# Nanobody variants against a cupin domain-containing protein

Target, a cupin domain-containing protein from Alphaproteobacteria: MARTMRRGEARVLDLPGRIATEVASAATGASSSTVRLVEIAPGTTSRGPHLHDGFEEVIHVLEGTGVLRTDGGDHPLAPGDTALVPSGERHQTVNTGDVTLALFCVFPVADIRPGTREFESWDSA

Starting nanobody binder, numbered sequentially along the chain: QVQLQESGGGLVQAGGSLRLSCAASGSISKINLWTWYRQAPGKQREWVATMLSYGGTDYASSVEGRFTLSRDNAKNTVYLQMNSLKPEDTAVYYCNLLSDNTFYWGQGTQVTVSS

All structures and effects on binding described here were predicted by computer, and none was measured.

## 1. p.Phe103Ser

Binder Phe103, in CDR3, lay against the target loop of Gly43, Thr44 and Thr45. With serine there, the variant came out far behind the starting design in the prediction. It could not be placed reliably on the target, probably because a small hydroxyl side chain could not replace the ring's broad contact.

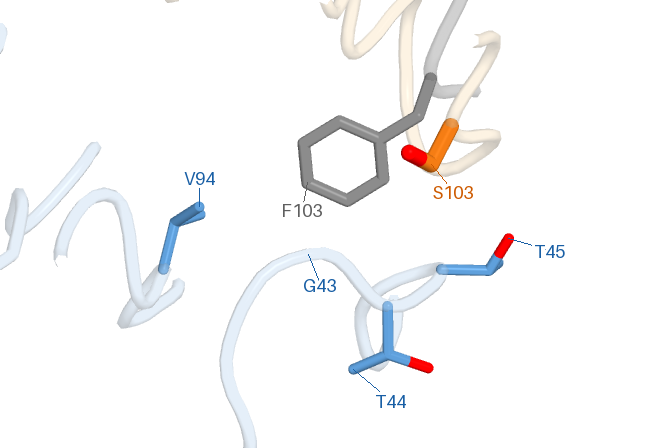
Close-up of p.Phe103Ser near target Gly43, Thr44 and Thr45, with the old side chain gray, the new one orange and target residues blue. Here and below, any dashes link polar atoms that lie close in one sampled model; a bond that most other predictions lack is treated as absent in the text.

## 2. p.Leu98Phe

In CDR3, binder Leu98 rested against the target's strand residues Arg69 and Val94. Phenylalanine made a much poorer predicted binder than the starting design. No dependable pose emerged, suggesting that the rigid ring was too bulky despite being nonpolar.

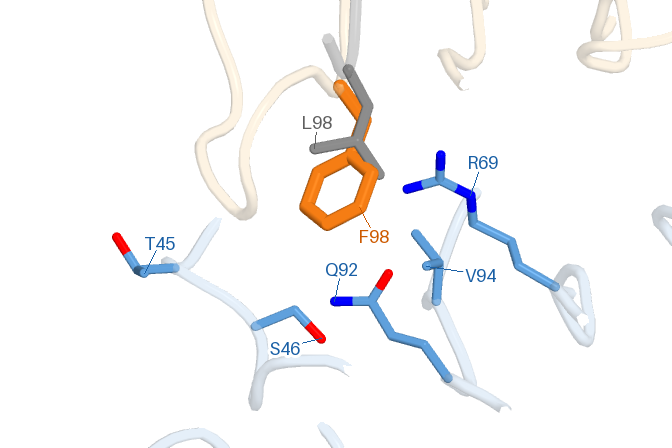
Position 98 with p.Leu98Phe, near target Arg69, Gln92 and Val94.

## 3. p.Tyr54Ser

Binder Tyr54, in CDR2, touched target Gly73. The serine variant came out ahead of the starting design in the prediction and became the incumbent. Ser54 made no persistent contact with the target, so the ring appeared dispensable, although the contacts did not explain the gain.

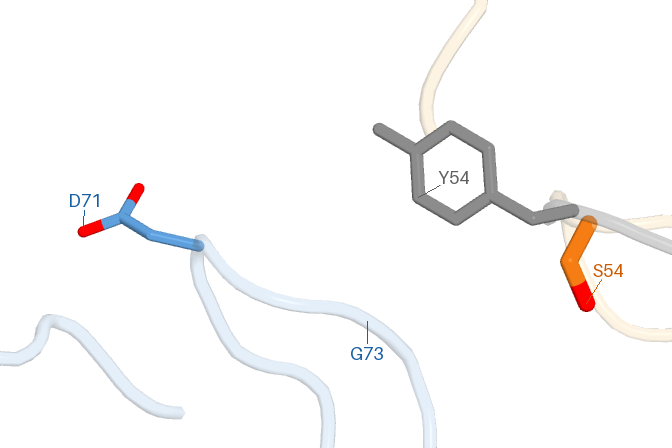
The p.Tyr54Ser mutation beside target Asp71 and Gly73.

## 4. p.Ile31Met

Binder Ile31, in CDR1, hydrogen-bonded through its backbone to target Arg69 and leaned on target Trp122. Methionine gave a better predicted binder, which took over as incumbent with Ser54 retained.

Met31 kept these interactions, while binder Asn101 lost its hydrogen bond to the backbone of target Ser46. A longer, unbranched side chain may have fitted the tryptophan better, but no new contact accounted for the improvement.

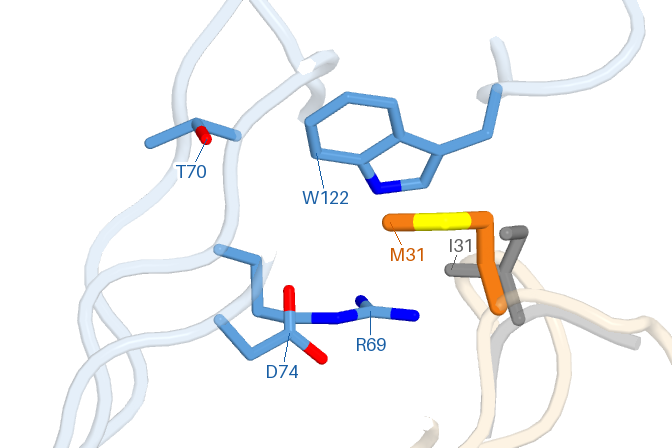
Close-up of p.Ile31Met with target Arg69, Thr70 and Trp122.

## 5. p.Asp100Gln

Binder Asp100, in CDR3, made a backbone hydrogen bond to target Arg69. It also lay against target Ser121 and Trp122, hydrogen-bonded to the latter's backbone, and sat near the like charge of target Asp123. Glutamine fell far behind the incumbent in the prediction.

Gln100 kept the hydrogen bonds and added another to Asp123, but lost the close fit against Ser121 and Trp122. That fit may have mattered more than relieving the repulsion.

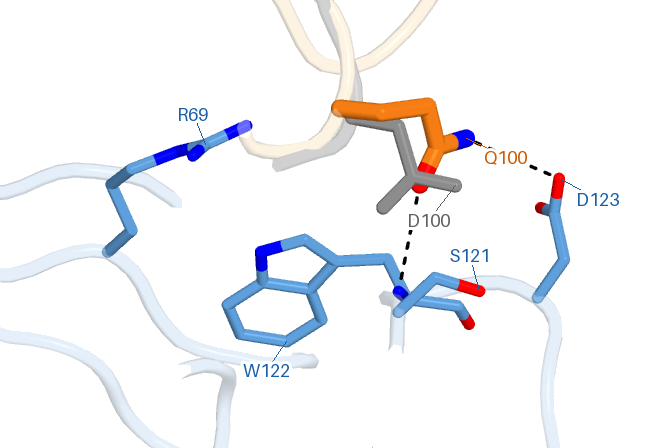
The p.Asp100Gln mutation among target Arg69, Ser121, Trp122 and Asp123.

## 6. p.Leu33Phe

Binder Leu33, in CDR1, nestled against target Val67, Arg69 and Val94. The phenylalanine variant was a far poorer predicted binder.

The ring also reached target Asp74 and Thr96, and binder Trp47 and Thr50 made new contacts with Thr96. However, binder Tyr37 lost its hydrogen bond to the Thr96 backbone, and binder Leu52 came off target Asp74 and Pro76. The added bulk seemed to disturb its neighbors.

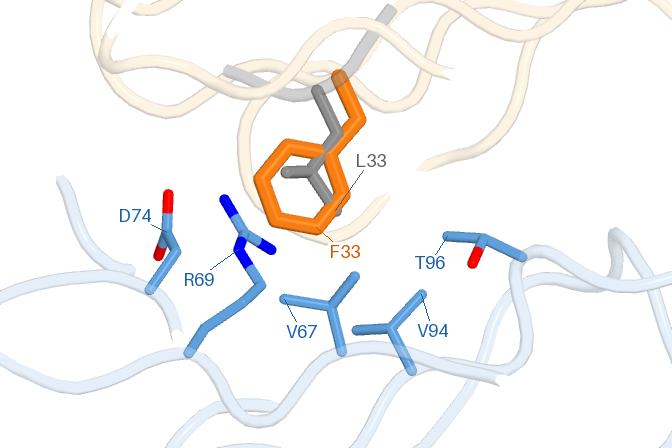
Position 33 with p.Leu33Phe, facing target Val67, Arg69, Asp74, Val94 and Thr96.

## 7. p.Leu52His

In CDR2, binder Leu52 covered target Val67, Asp74 and Pro76. Histidine came out behind the incumbent in the prediction. It touched the same residues, and binder Asp58 now met Pro76, so no lost contact explained the decline. A polar ring may have suited the valine and proline less well than leucine did.

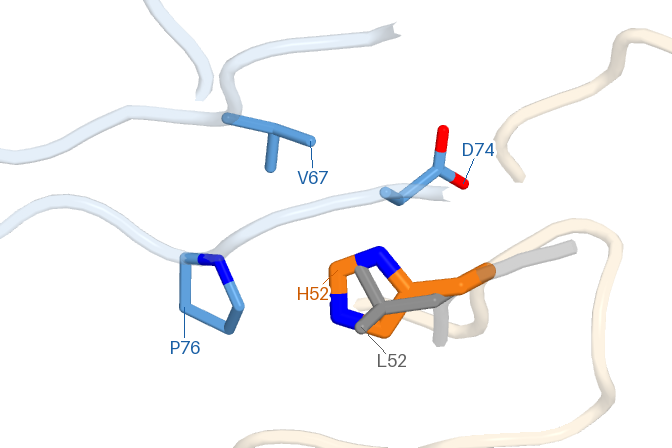
Close-up of p.Leu52His over target Val67, Asp74 and Pro76.

## 8. p.Leu98Asp

Aspartate replaced binder Leu98, which contacted target Arg69 and Val94. The prediction put this variant well behind the incumbent.

Asp98 formed a salt bridge with Arg69, and binder Trp47 reached target Thr65, but the Val94 contact and binder Asp100's backbone bond to Arg69 disappeared. The charge pair probably could not repay the loss of nonpolar contact and the cost of taking a carboxylate out of water.

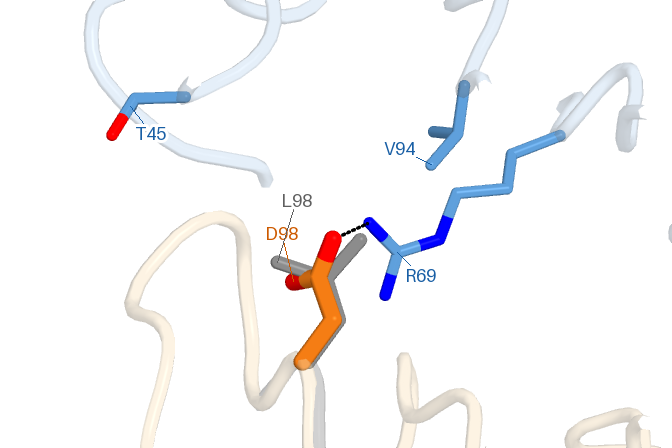
The p.Leu98Asp mutation near target Thr45, Arg69 and Val94.

## 9. p.Ser29Arg/p.Leu52Tyr

Binder Ser29, in CDR1, only grazed target Asp123, while binder Leu52 lay on target Val67, Asp74 and Pro76. Together the mutations made a much poorer predicted binder.

Arg29 formed a salt bridge with Asp123, but Tyr52 missed Pro76. Binder Leu33 and Trp47 lost packing against target Val94 and Asp98, respectively, and binder Ser53 lost its side-chain bond to Asp74. Crowding by tyrosine was plausible, though neither mutation was tested alone.

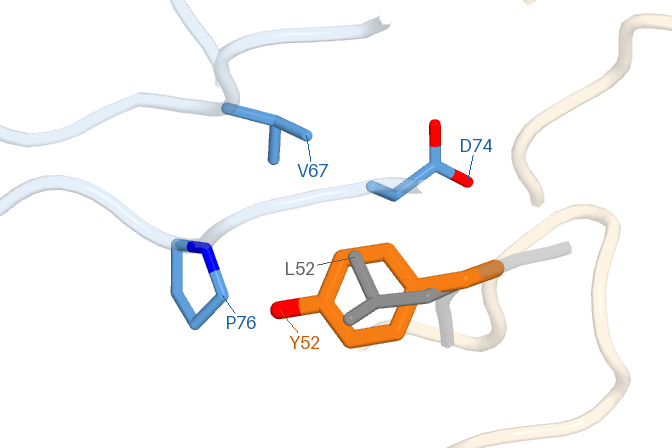
Close-up of p.Leu52Tyr with target Val67, Asp74 and Pro76.

## 10. p.Leu33Gln/p.Leu98Gln

Binder Leu33 and Leu98 shared target Arg69 and Val94, with Leu33 also touching target Val67. With glutamine at each position, the variant trailed far behind in the prediction and had no reliable placement. Polar amides presumably matched the valines and the hydrocarbon stem of arginine poorly, though their separate effects were unresolved here.

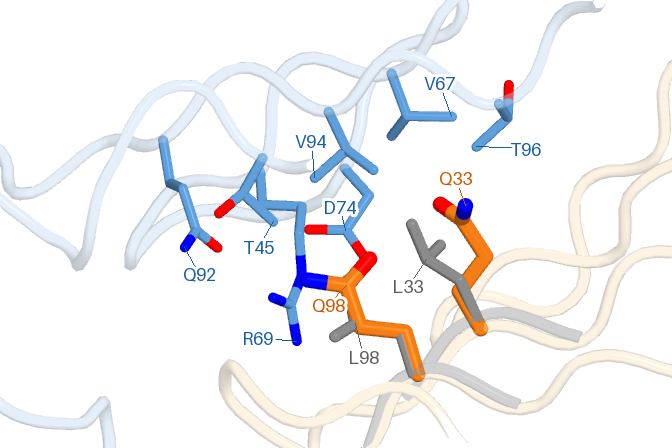
The p.Leu33Gln/p.Leu98Gln variant overlaid on the incumbent's pose, near target Val67, Arg69 and Val94.

## 11. p.Met31Tyr/p.Phe103Tyr

Binder Met31 touched target Trp122 and bonded through its backbone to target Arg69, while binder Phe103 covered target Gly43, Thr44 and Thr45. This variant came out ahead in the prediction and became the incumbent, carrying Tyr31, Ser54 and Tyr103.

Each tyrosine preserved its predecessor's contacts, and Tyr31 added a hydrogen bond to target Asp71. Binder Trp47 and Asp58 gained contact with target Thr65 and Pro76, respectively, while binder Leu33 left target Val94. The new hydrogen bond may have helped, but neither mutation could be credited alone.

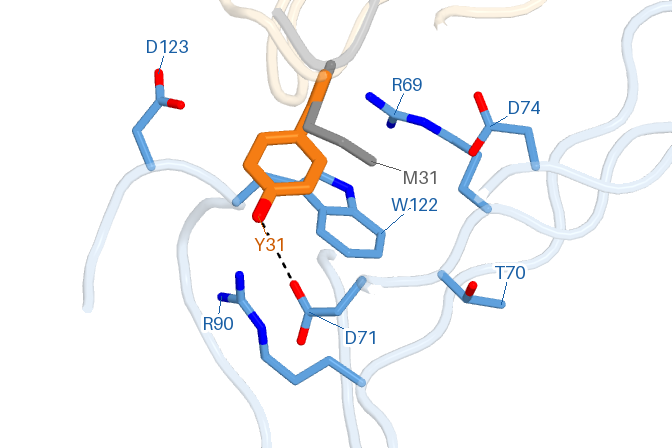
Close-up of p.Met31Tyr among target Arg69, Asp71 and Trp122.

## 12. p.Leu33Asp

Binder Leu33 now rested on target Val67 and Arg69. Aspartate produced a far poorer predicted binder, with no settled pose. Despite the nearby arginine, the site apparently needed a nonpolar side chain, and target Asp74 may have repelled the new charge.

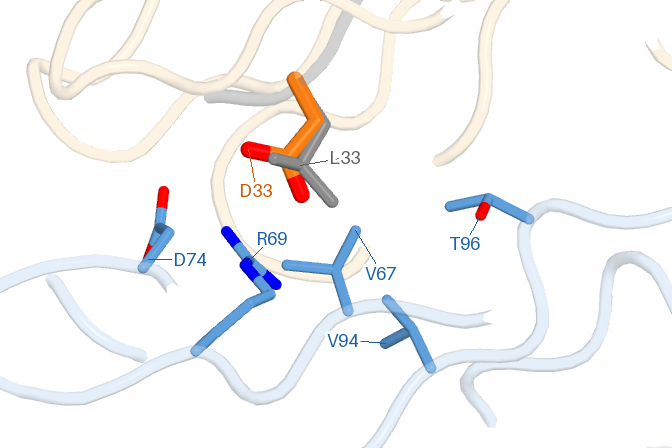
The p.Leu33Asp variant overlaid on the incumbent's pose, near target Val67, Arg69 and Asp74.

## 13. p.Ser29Arg/p.Leu33Phe

In the incumbent, binder Ser29 hydrogen-bonded to target Asp123, and binder Leu33 touched target Val67 and Arg69. The pair of mutations came out far behind in the prediction, leaving the pose uncertain. Phe33 had already fared badly alone and could have been enough, so the effect of Arg29 remained unknown.

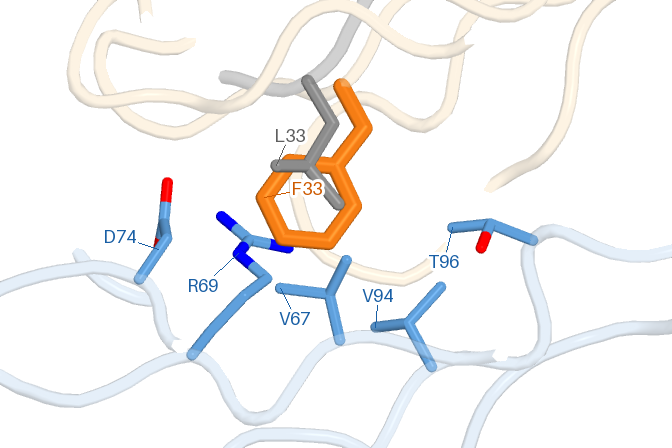
Close-up of p.Leu33Phe near target Val67, Arg69 and Val94.

## 14. p.Tyr31Trp/p.Leu33Tyr

Binder Tyr31 engaged target Arg69, Asp71 and Trp122, and binder Leu33 met target Val67 and Arg69. Enlarging both gave a much poorer predicted binder that could not be positioned with confidence. Tyr33 may have crowded the site as phenylalanine seemed to, and Trp31 lacked tyrosine's hydroxyl; either could have contributed.

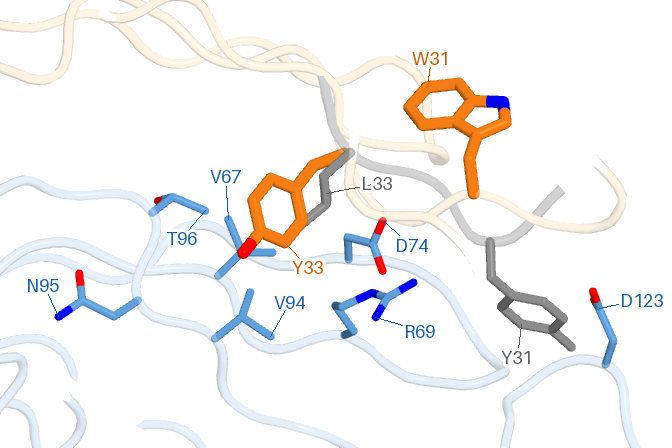
The p.Tyr31Trp/p.Leu33Tyr variant overlaid on the incumbent's pose, near target Val67, Arg69, Asp74 and Asp123.

## 15. p.Tyr31Gly

Binder Tyr31 lay against target Trp122 and hydrogen-bonded to target Asp71 and, through its backbone, Arg69. Glycine left the variant far behind in the prediction, without a trustworthy pose. Isoleucine, methionine and tyrosine had all reached Trp122, so removing the side chain likely forfeited that support and may have loosened CDR1.

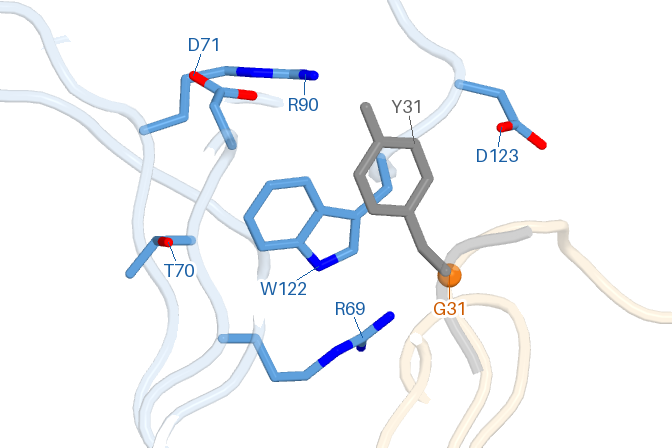
The p.Tyr31Gly mutation beside target Arg69, Asp71 and Trp122.

## 16. p.Asn32Val/p.Asp100Leu

Binder Asn32, in CDR1, just brushed target Arg69 and Asp74. Binder Asp100 bonded through its backbone to Arg69, fitted against target Ser121, Trp122 and Asp123, and hydrogen-bonded to the backbones of Trp122 and Asp123. The variant was a far poorer predicted binder, and no convincing pose was found. Leucine's side chain cannot form hydrogen bonds, a likely cost, but Val32 may have shared the blame.

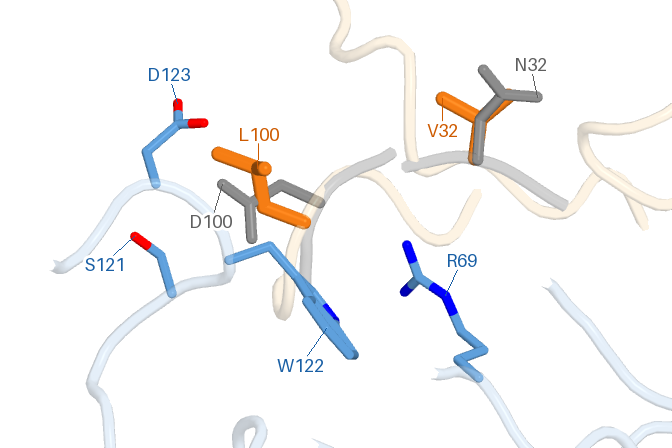
Close-up of p.Asn32Val/p.Asp100Leu with target Arg69, Ser121, Trp122 and Asp123.

## 17. p.Leu98Gln

Binder Leu98, still against target Arg69 and Val94, was changed to glutamine on its own. In the prediction, the variant finished far behind the incumbent.

Gln98 held only Val94. Binder Leu33 regained Val94, but binder Tyr31 lost its bond to target Asp71, and binder Asp100 no longer fitted against target Asp123. As with aspartate, a polar group seemed a poor substitute for leucine.

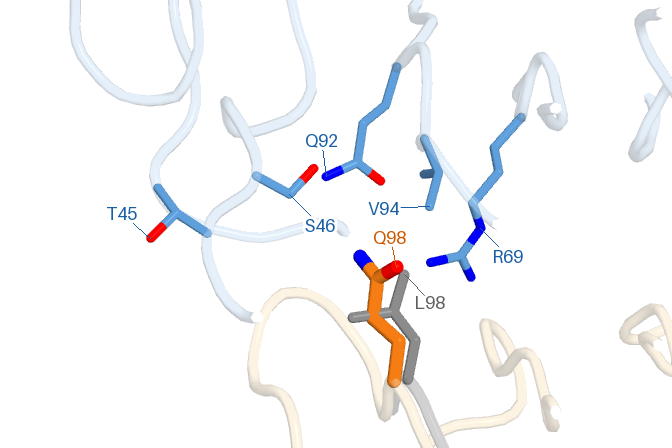
Position 98 with p.Leu98Gln, near target Arg69, Gln92 and Val94.

## 18. p.Asp100Gln

Glutamine again replaced binder Asp100, which bonded to target Arg69 and now hugged the target loop from Ser121 to Asp123. The result was a much poorer predicted binder, this time with no dependable pose. Agreement across different backgrounds suggested that short aspartate suited the loop better than the longer amide.

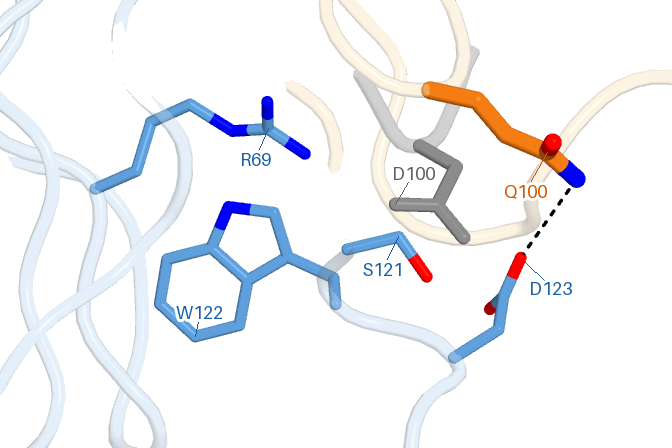
The p.Asp100Gln mutation next to target Arg69, Ser121, Trp122 and Asp123.

## 19. p.Ser53Asn/p.Leu98Thr

Binder Ser53, in CDR2, hydrogen-bonded to target Asp74 through backbone and side chain, while binder Leu98 contacted target Arg69 and Val94. The variant came out far behind in the prediction.

Asn53 kept only the backbone bond, and Thr98 scarcely reached Arg69. Binder Leu33 regained Val94, but binder Tyr31 lost its bond to target Asp71. Threonine was probably too short and polar, although Asn53 may also have contributed.

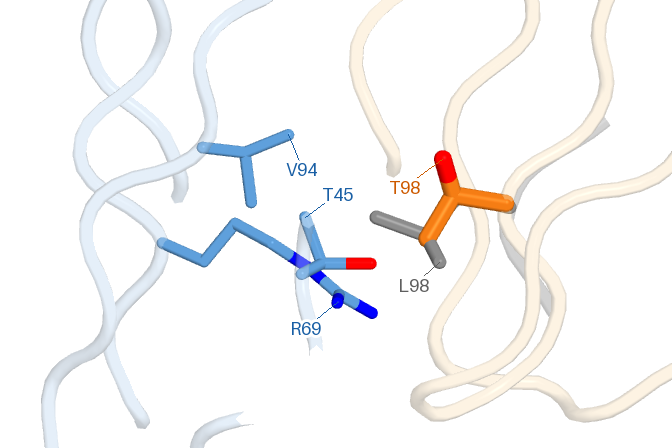
Close-up of p.Leu98Thr near target Thr45, Arg69 and Val94.

## What the target favors

The best design was variant 11, p.Ile31Tyr/p.Tyr54Ser/p.Phe103Tyr relative to the start. It was a far better predicted binder than the starting nanobody, with a confidently modelled interface.

Final sequence: QVQLQESGGGLVQAGGSLRLSCAASGSISKYNLWTWYRQAPGKQREWVATMLSSGGTDYASSVEGRFTLSRDNAKNTVYLQMNSLKPEDTAVYYCNLLSDNTYYWGQGTQVTVSS

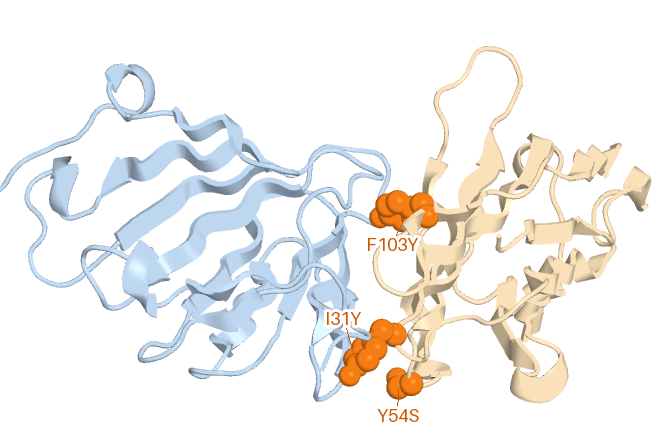
The whole final complex, with the target pale blue, the binder pale orange and side chains that differ from the start as orange spheres.

The predictions favored leucine at binder positions 33, 52 and 98, over the target surface formed by Val67, Arg69, Pro76 and Val94. Every variant that put an aromatic, polar or charged residue at these positions fell behind, even when it gained a salt bridge.

Around that core, they favored a substantial side chain at binder position 31 against target Trp122, with tyrosine also reaching target Asp71. Binder position 103 suited an aromatic ring along target Gly43 to Thr45, and position 100 suited aspartate against target Ser121 to Asp123, despite the like charge. Serine was preferred to tyrosine at binder position 54.

Binder Ser29, Ser53 and Asn101 supplied hydrogen bonds, and framework Tyr37 and Trp47 held the target loop from Thr96 to Asp98, but none was tested alone. Overall, the predictions favored keeping the leucines, avoiding tiny residues at binder positions 31 and 103, and preserving a close fit rather than trading it for a new polar contact.